# Editing an antibody Fv against MqsR

The target was the bacterial mRNA interferase MqsR: MEKRTPHCKLTMVKTLVEAGKVRTTHAARGGANELGFAFSDMLDVVMALTSADFYKSMTTHADHTVWQDVYRPSTQAGDVYLKLTVIDDVLIVSFKEL

The starting Fv, numbered sequentially along each chain, was: VH: QVQLVQSGAEVKKPGASVKVSCKASGYTSTFYLVHWVRQAPGQGLEWMGRIHMKNGKTKYAPRLQDRVTMTRDTSTSTVYMELSSLRSEDTAVYYCARLVQRGTQLKYVWGQGTTVTVSS VL: DVVMTQSPLSLPVTLGQPASISCKSSQSLDDDNRNGKINWFQQRPGQSPRRLIYKASLRFSGVPDRFSGSGSGTDFTLKISRVEAEDVGVYYCMQNLHLPYTFGQGTRLEIK

In silico complex, binder last:
Amino acid sequence: MEKRTPHCKLTMVKTLVEAGKVRTTHAARGGANELGFAFSDMLDVVMALTSADFYKSMTTHADHTVWQDVYRPSTQAGDVYLKLTVIDDVLIVSFKEL
Amino acid sequence: QVQLVQSGAEVKKPGASVKVSCKASGYTSTFYLVHWVRQAPGQGLEWMGRIHMKNGKTKYAPRLQDRVTMTRDTSTSTVYMELSSLRSEDTAVYYCARLVQRGTQLKYVWGQGTTVTVSS
Amino acid sequence: DVVMTQSPLSLPVTLGQPASISCKSSQSLDDDNRNGKINWFQQRPGQSPRRLIYKASLRFSGVPDRFSGSGSGTDFTLKISRVEAEDVGVYYCMQNLHLPYTFGQGTRLEIK
Repeated sequence: MEKRTPHCKLTMVKTLVEAGKVRTTHAARGGANELGFAFSDMLDVVMALTSADFYKSMTTHADHTVWQDVYRPSTQAGDVYLKLTVIDDVLIVSFKEL
Repeated sequence: QVQLVQSGAEVKKPGASVKVSCKASGYTSTFYLVHWVRQAPGQGLEWMGRIHMKNGKTKYAPRLQDRVTMTRDTSTSTVYMELSSLRSEDTAVYYCARLVQRGTQLKYVWGQGTTVTVSS
Repeated sequence: DVVMTQSPLSLPVTLGQPASISCKSSQSLDDDNRNGKINWFQQRPGQSPRRLIYKASLRFSGVPDRFSGSGSGTDFTLKISRVEAEDVGVYYCMQNLHLPYTFGQGTRLEIK
């Protein structure tokens, strides 16, 4: 399923990141590494997100109750496809060249 | 603070090649793109292409792609733009530029420009 | 290639008065998020260009709030609410949705 509004408020996401409540999948970390981003650089991208960067929210294929928010921010290394969700913390699911 | 320093002015004959360097100084990483833009005398700006510092991937403007080659040397934080088969209409100031994160926004940092003159 | 057409090409303005520069593209610049992928640059005499506006309307930090951008689709505008002496230069729009990226011809802003 997809929707055109964020599932998690961006202010909530940023609050959790500032509190250190953030992690990544192996896939997101690998995509970031290909673009030269360290973990702290990935977090800087998240903290720089605006509502203008939001693309869509979508459910996982395996669980239609889990929503993931997709952003398409511009970065120093070009445009990035960034997918994240909030469980108890922020999970960066995807981070790759758009 | 990041600065981009370009090689000096060049005078070339038609049919020759030119290779312009652009060195990043200050604190640098590899997670960035370098763009090349030129400006003919009294004319506007033309985007030539870009290169990724980390992986070396390039994108070129189609009308230049047969003549332009961009490379980088990560150990010296330097990119190079080579334009072959020079014509008089290639006379221009050549700029390198990159994006630098400033808070939540990206700022373009430009090199000082390199004047290339092509004359018979 | 996307053609970017600016008007006017020459813009004399009295100090303190507003200025408006139009940029029209040959193709829509709205991306999948409906953000206009257009930038505005200022080039002061003898200097490299400086970005003022991105995504059609977002002001880059450190850019005075008298600069504003608007528009969508193929029609975009840069406005200066109150022109100051330091605003003299050439202004360029640039689209960054379609490769190759392309610039408008430039608008020369002068104090009369």

Every structure and effect on binding here was computed from a modelled interface, not measured.

## The heavy chain around target Leu35, Gln76 and Glu97

Engineered into the starting design, heavy Asn55→Arg and Leu99→Phe loosened predicted binding. Heavy Arg55 gained a salt bridge to target Glu97, and heavy Phe99 settled against target Thr75 and Gln76. However, heavy Leu106 left target Ser74 and Thr75, perhaps displaced by the ring.

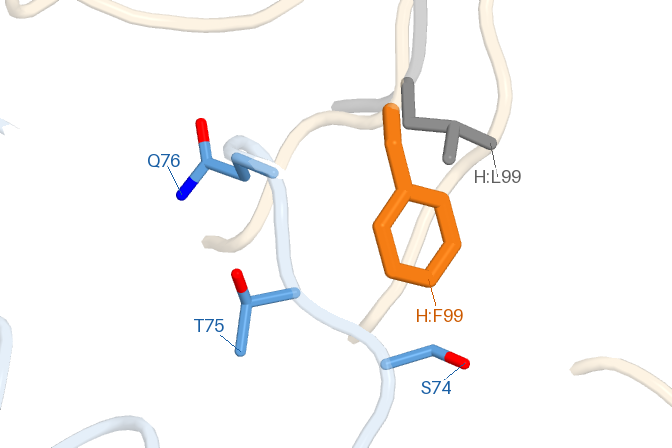
Heavy Leu99→Phe beside target Ser74, Thr75 and Gln76, with the old side chain gray, the new orange and the target blue. Dashes in these pictures mark polar contacts in a single prediction; the description keeps to bonds found in a majority of the models.

According to the prediction, heavy Phe31→Thr with His52→Trp made the Fv far worse at holding MqsR. The phenylalanine had covered target Gly36, Phe37, Asp41 and Gln76, and the histidine had rested on target Leu35. No reliable pose emerged to explain the loss.

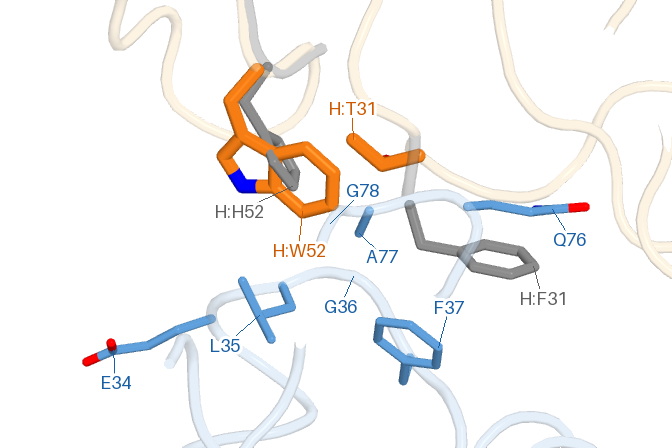
Heavy Phe31→Thr and His52→Trp, overlaid on the earlier pose near target Leu35, Phe37 and Gln76.

For heavy Val100→Ser with light Asn33→Gly, the computed call was worse. Heavy position 100 only grazed target Gln76 either way. In CDR-L1, glycine gave up hydrogen bonds to the backbone of target Asp53 and Phe54 and contact with Tyr55, which new bonds from neighbouring aspartates apparently did not offset.

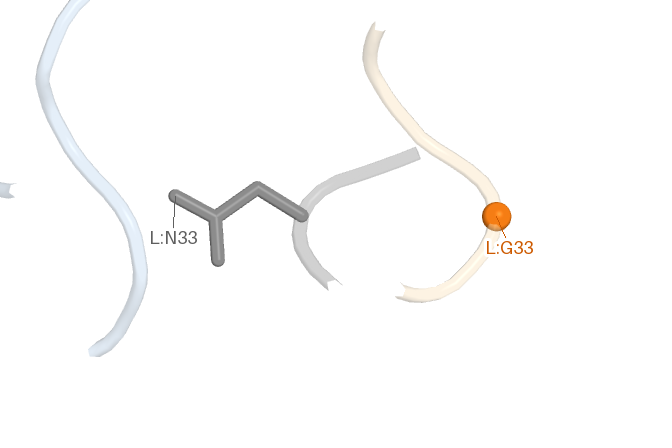
Light Asn33→Gly, with the old binder overlaid on the new pose and no target residue near enough to draw.

The modelled interface for heavy His52→Tyr with Lys57→Tyr was far poorer than that of the current lead, still the starting design. Heavy Lys57 had made no steady contact, and the candidate could not be placed with confidence. A second large ring at heavy 52 suggested, without proving, a poor fit there.

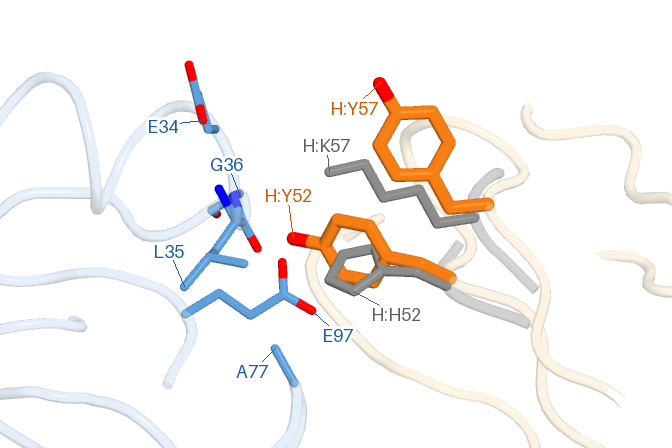
Heavy His52→Tyr and Lys57→Tyr, overlaid on the earlier pose near target Leu35 and Glu97.

The predicted effect of heavy His52→Arg, Val100→Leu and Thr104→Gly was a large improvement, and this candidate became the current lead. Where histidine had leaned on target Leu35, arginine reached the Ala77 backbone and formed a salt bridge with Glu97, as heavy Arg50 now did too. The two edited CDR-H3 residues only brushed the target, and heavy Phe31 lost its packing. Pairing two arginines with the carboxylate seemed the likeliest cause, though no edit was tested alone.

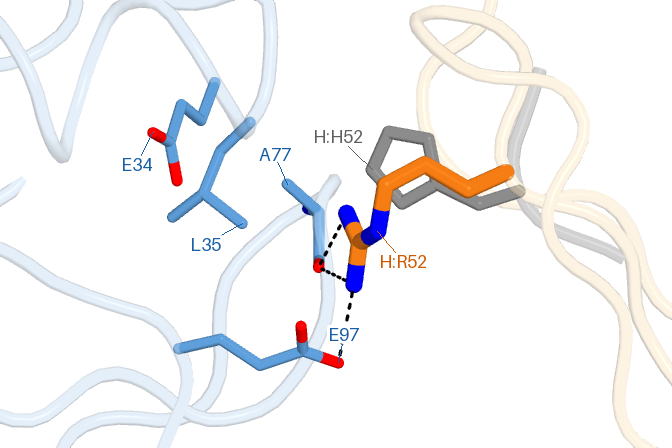
Heavy His52→Arg with target Leu35, Ala77 and Glu97.

## CDR-H1, CDR-H2 and CDR-L1

Following heavy Phe31→Ala and light Arg34→Phe, the complex was predicted to be more stable, and both edits were kept. Unlike the disengaged ring, the small alanine tucked against target Gly36 and Phe37, its backbone bonding to Gln76. Heavy Tyr27 and Leu33 also gained bonds to that glutamine, suggesting a better-seated loop. Light Phe34 merely skimmed target Arg4.

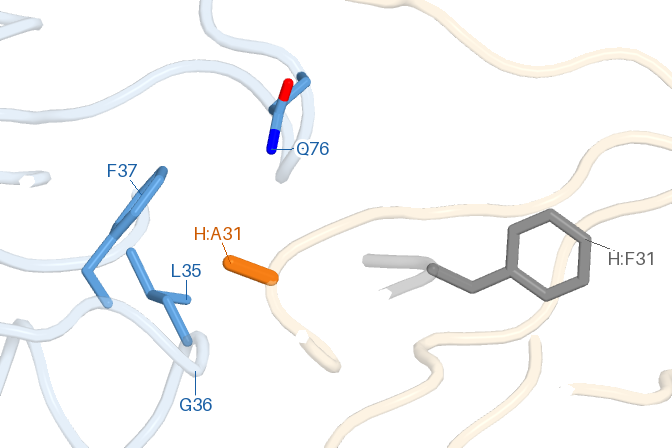
Heavy Phe31→Ala near target Gly36, Phe37 and Gln76, with the old binder overlaid on the new pose.

Built into the current lead, heavy Tyr27→Met and Leu33→Tyr weakened predicted binding. Methionine, lacking a hydroxyl, lost the bond to target Gln76. The new tyrosine bonded to target Glu97, but heavy Arg50 lost its salt bridge there, possibly a poor exchange.

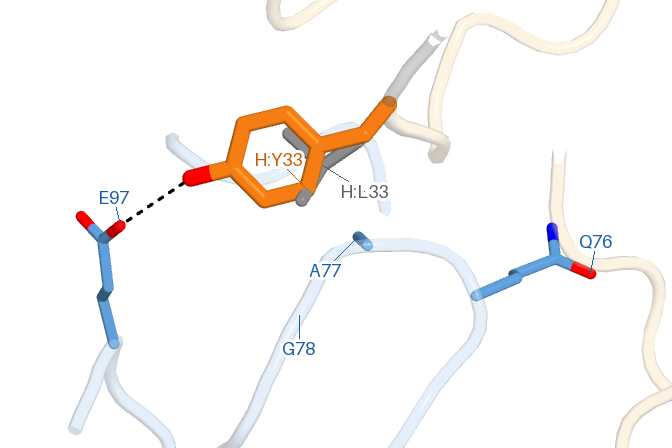
Heavy Leu33→Tyr with target Gln76, Ala77, Gly78 and Glu97.

Heavy Lys54→His with light Asn35→Pro left the Fv with a poorer predicted hold. Histidine retained the lysine's contacts with target Leu35 and Gly36 and added a bond to the target Asn33 backbone. Proline, which cannot donate a hydrogen bond, lost the link to target Ala52, while light Asn33 also let go, making CDR-L1 the likelier culprit.

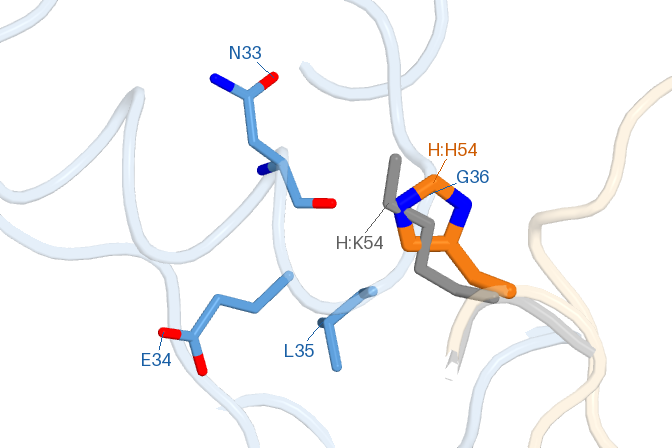
Heavy Lys54→His beside target Asn33, Leu35 and Gly36.

For heavy Leu33→Ile and Gln101→Asn with light Asn33→Gly, the computed call was about even, and the current lead stayed. Several heavy-chain bonds to target Gln76 disappeared, as did the contacts of light 33. A new bond from heavy Asn101 to that glutamine, light Phe34 lying against target Tyr55, and a salt bridge from light Asp32 to target Arg4 may have compensated.

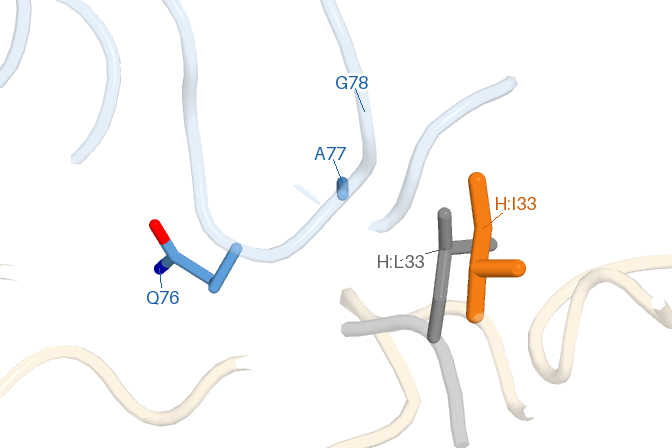
Heavy Leu33→Ile beside target Gln76, Ala77 and Gly78.

With heavy Arg52→Val and light Lys37→Leu, the modelled interface fell far below the current lead's. Both edits removed charges that had formed salt bridges, to target Glu97 and Asp79 respectively. That plausibly explained the drop, though the new pose was too uncertain to read.

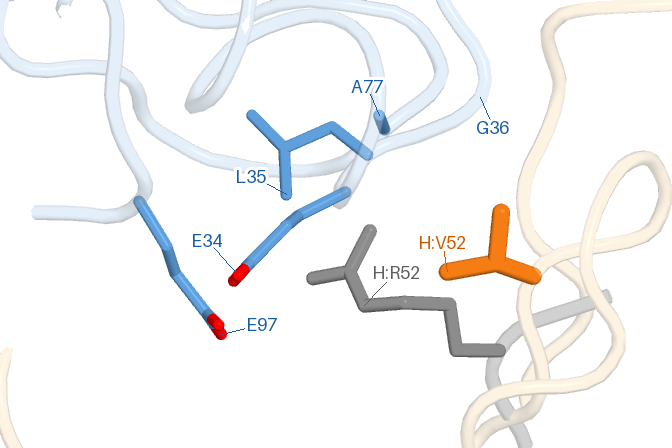
Heavy Arg52→Val near target Leu35, Ala77 and Glu97.

The expected effect of heavy Tyr27→Gln and Leu99→Ile with light Asn33→Ser was reduced binding. Isoleucine still touched target Gln76, but heavy positions 27 and 98 stopped bonding to it, and serine lost target Phe54 and Tyr55. The shorter polar replacements may have lacked the reach.

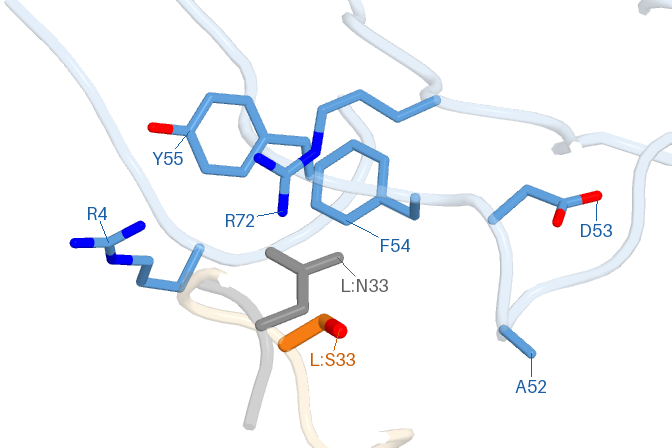
Light Asn33→Ser near target Phe54, Tyr55 and Arg72.

After heavy Ala31→Lys and Leu33→Tyr, the modelled complex was far less stable. Lysine gained a salt bridge to target Asp41, and tyrosine again reached Glu97, but both positions lost their backbone bonds to target Gln76. The larger side chains apparently made their contacts at the expense of the loop's seating.

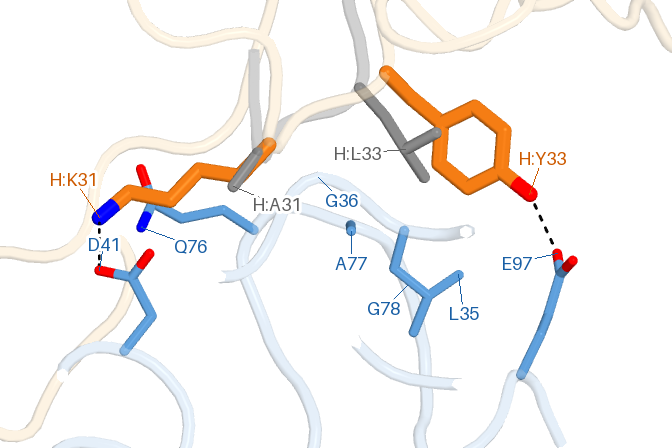
Heavy Ala31→Lys and Leu33→Tyr with target Asp41, Gln76 and Glu97.

Introduced together, heavy Lys54→His and Gln101→Ile with light Asn33→Gly greatly loosened predicted binding. Histidine packed as lysine had, and glycine again lost its contacts. Isoleucine lay against target Thr75 and Gln76, but heavy 27, 31, 98 and 101 all lost bonds to that glutamine. Unlike the earlier asparagine, isoleucine offered no polar substitute, which may have mattered.

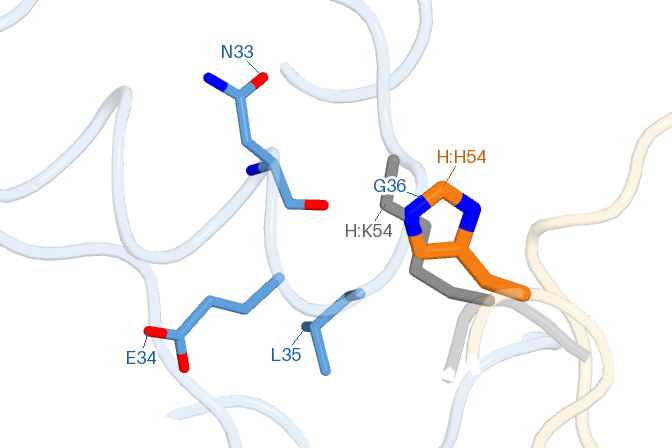
Heavy Lys54→His near target Glu34, Leu35 and Gly36.

## Around target Ala52 and Ser74

Light Asn35→Gln with His98→Gln was computed to bind better, and both edits entered the current lead. Light Gln35 kept the bond to the target Ala52 backbone, and light 98 made no steady contact before or after. The only gain was heavy Tyr32 meeting target Gln76, so the contacts explained little.

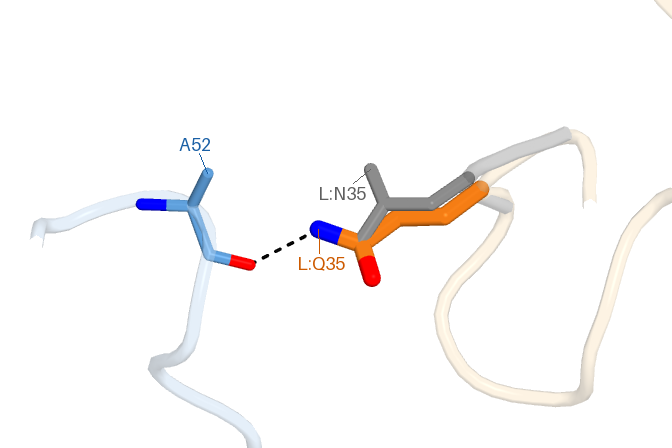
Light Asn35→Gln beside target Ala52.

In the prediction, heavy Leu106→Thr with light Gln35→Tyr made the Fv much worse at gripping MqsR. The smaller, polar threonine abandoned target Ser74 and Thr75, while tyrosine replaced the hydrogen bond to target Ala52 with simple packing. Light Asp31 also lost its salt bridge to target Arg72. Either edit could have been responsible.

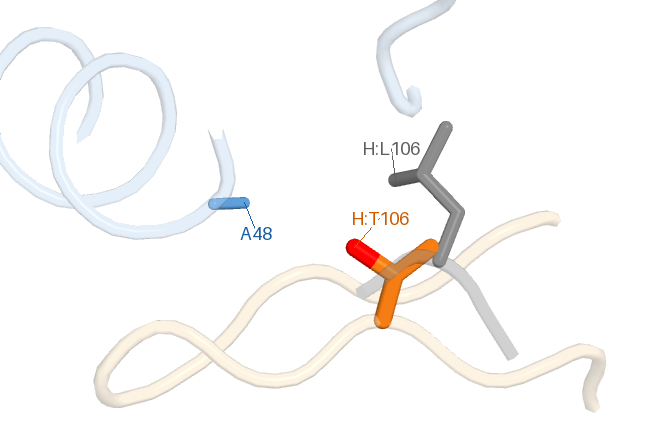
Heavy Leu106→Thr near target Ala48, with the old binder overlaid on the new pose.

## Target Arg72, Gln76 and Glu97

For heavy Arg50→Leu and Arg98→Ser with light Asp31→Thr, the computed verdict was far worse. The edits removed, respectively, a salt bridge to target Glu97, a hydrogen bond to Gln76 and a salt bridge to Arg72. None of the neutral replacements found a firm partner, and their costs could not be separated.

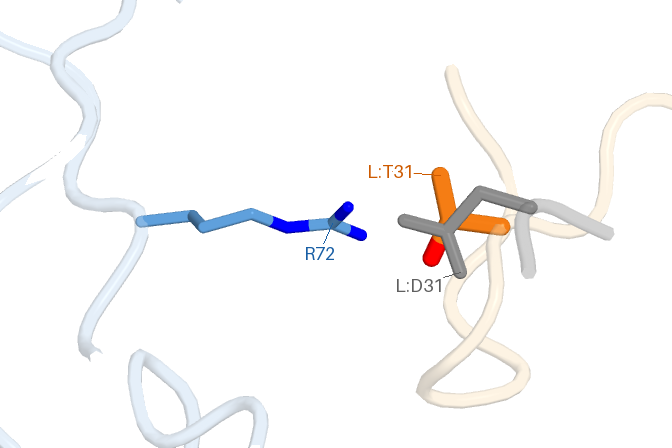
Light Asp31→Thr beside target Arg72.

The predicted interface for heavy Leu99→Ile with light Leu58→Asp was weaker than the current lead's. Isoleucine stayed against target Gln76, but heavy Tyr32 and Arg98 lost it, perhaps because β-branching shifted them. The aspartate gave up a glancing contact with target Ala52 and may have been repelled by the adjacent Asp53.

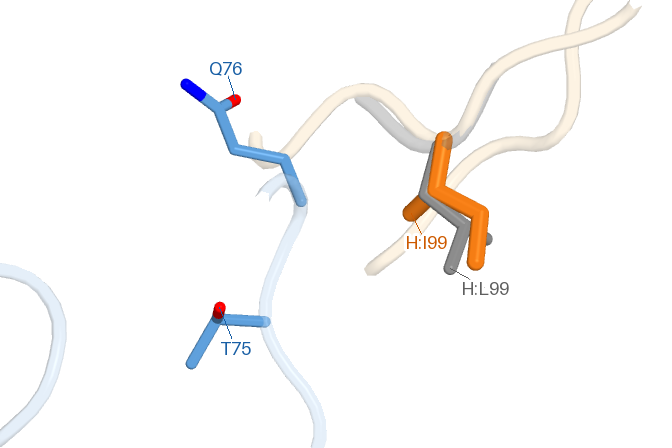
Heavy Leu99→Ile beside target Thr75 and Gln76.

The computed effect of heavy Ala31→Gly and Arg52→Trp was a large reduction in binding. Glycine kept the backbone bond to target Gln76 but, without a methyl group, lost Gly36 and Phe37. Tryptophan lay against target Leu35 and Glu97, and both arginine salt bridges vanished, suggesting that bulk could not stand in for charge.

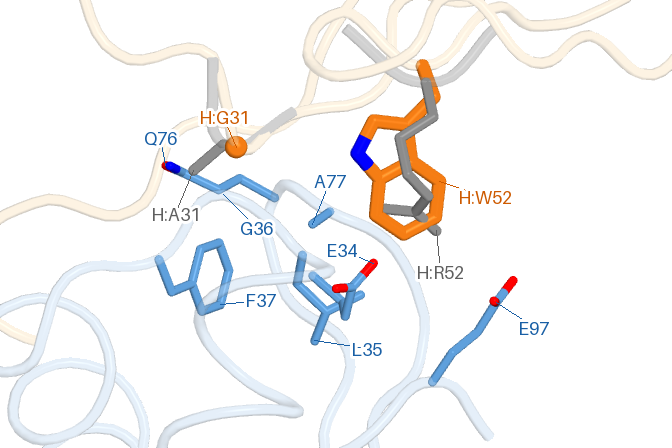
Heavy Ala31→Gly and Arg52→Trp with target Leu35, Phe37, Gln76 and Glu97.

## The whole interface

The best design carried heavy Phe31→Ala, His52→Arg, Val100→Leu and Thr104→Gly with light Arg34→Phe, Asn35→Gln and His98→Gln, and was predicted to bind far better than the start, in a confidently modelled pose.

Its sequence was: VH: QVQLVQSGAEVKKPGASVKVSCKASGYTSTAYLVHWVRQAPGQGLEWMGRIRMKNGKTKYAPRLQDRVTMTRDTSTSTVYMELSSLRSEDTAVYYCARLLQRGGQLKYVWGQGTTVTVSS VL: DVVMTQSPLSLPVTLGQPASISCKSSQSLDDDNFQGKINWFQQRPGQSPRRLIYKASLRFSGVPDRFSGSGSGTDFTLKISRVEAEDVGVYYCMQNLQLPYTFGQGTRLEIK

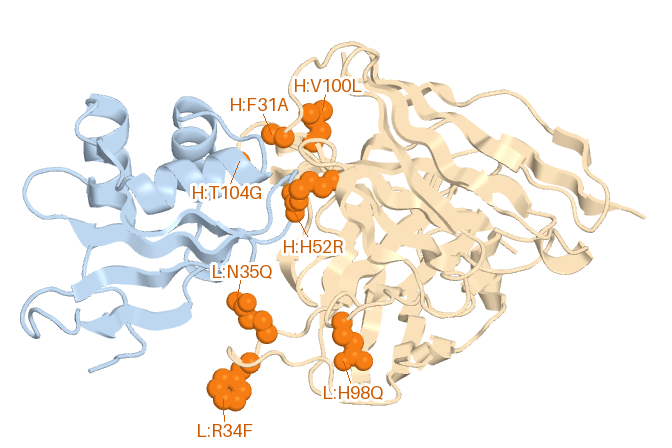
The final complex, with MqsR pale blue, the Fv pale orange and side chains differing from the start as orange spheres.

The predictions favored complementary charges: arginines at heavy 50 and 52 facing target Glu97, aspartates at light 31 and 32 facing target Arg72, and light Lys55 facing target Asp53. They also favored surrounding target Gln76 with hydrogen bonds from heavy Tyr27, Arg98 and the backbones of heavy 31, 33 and 101. Modest aliphatic side chains supplied much of the packing, with alanine at heavy 31 and leucines at heavy 33, 99 and 106, while amides at light 33 and 35 held the target backbone.

The predictions disfavored candidates that put large aromatics at heavy 33 or 52, neutralized the salt bridges, or gave up bonds to target Gln76 without compensation. Because edits always came in groups, each preference at a single position remained an inference.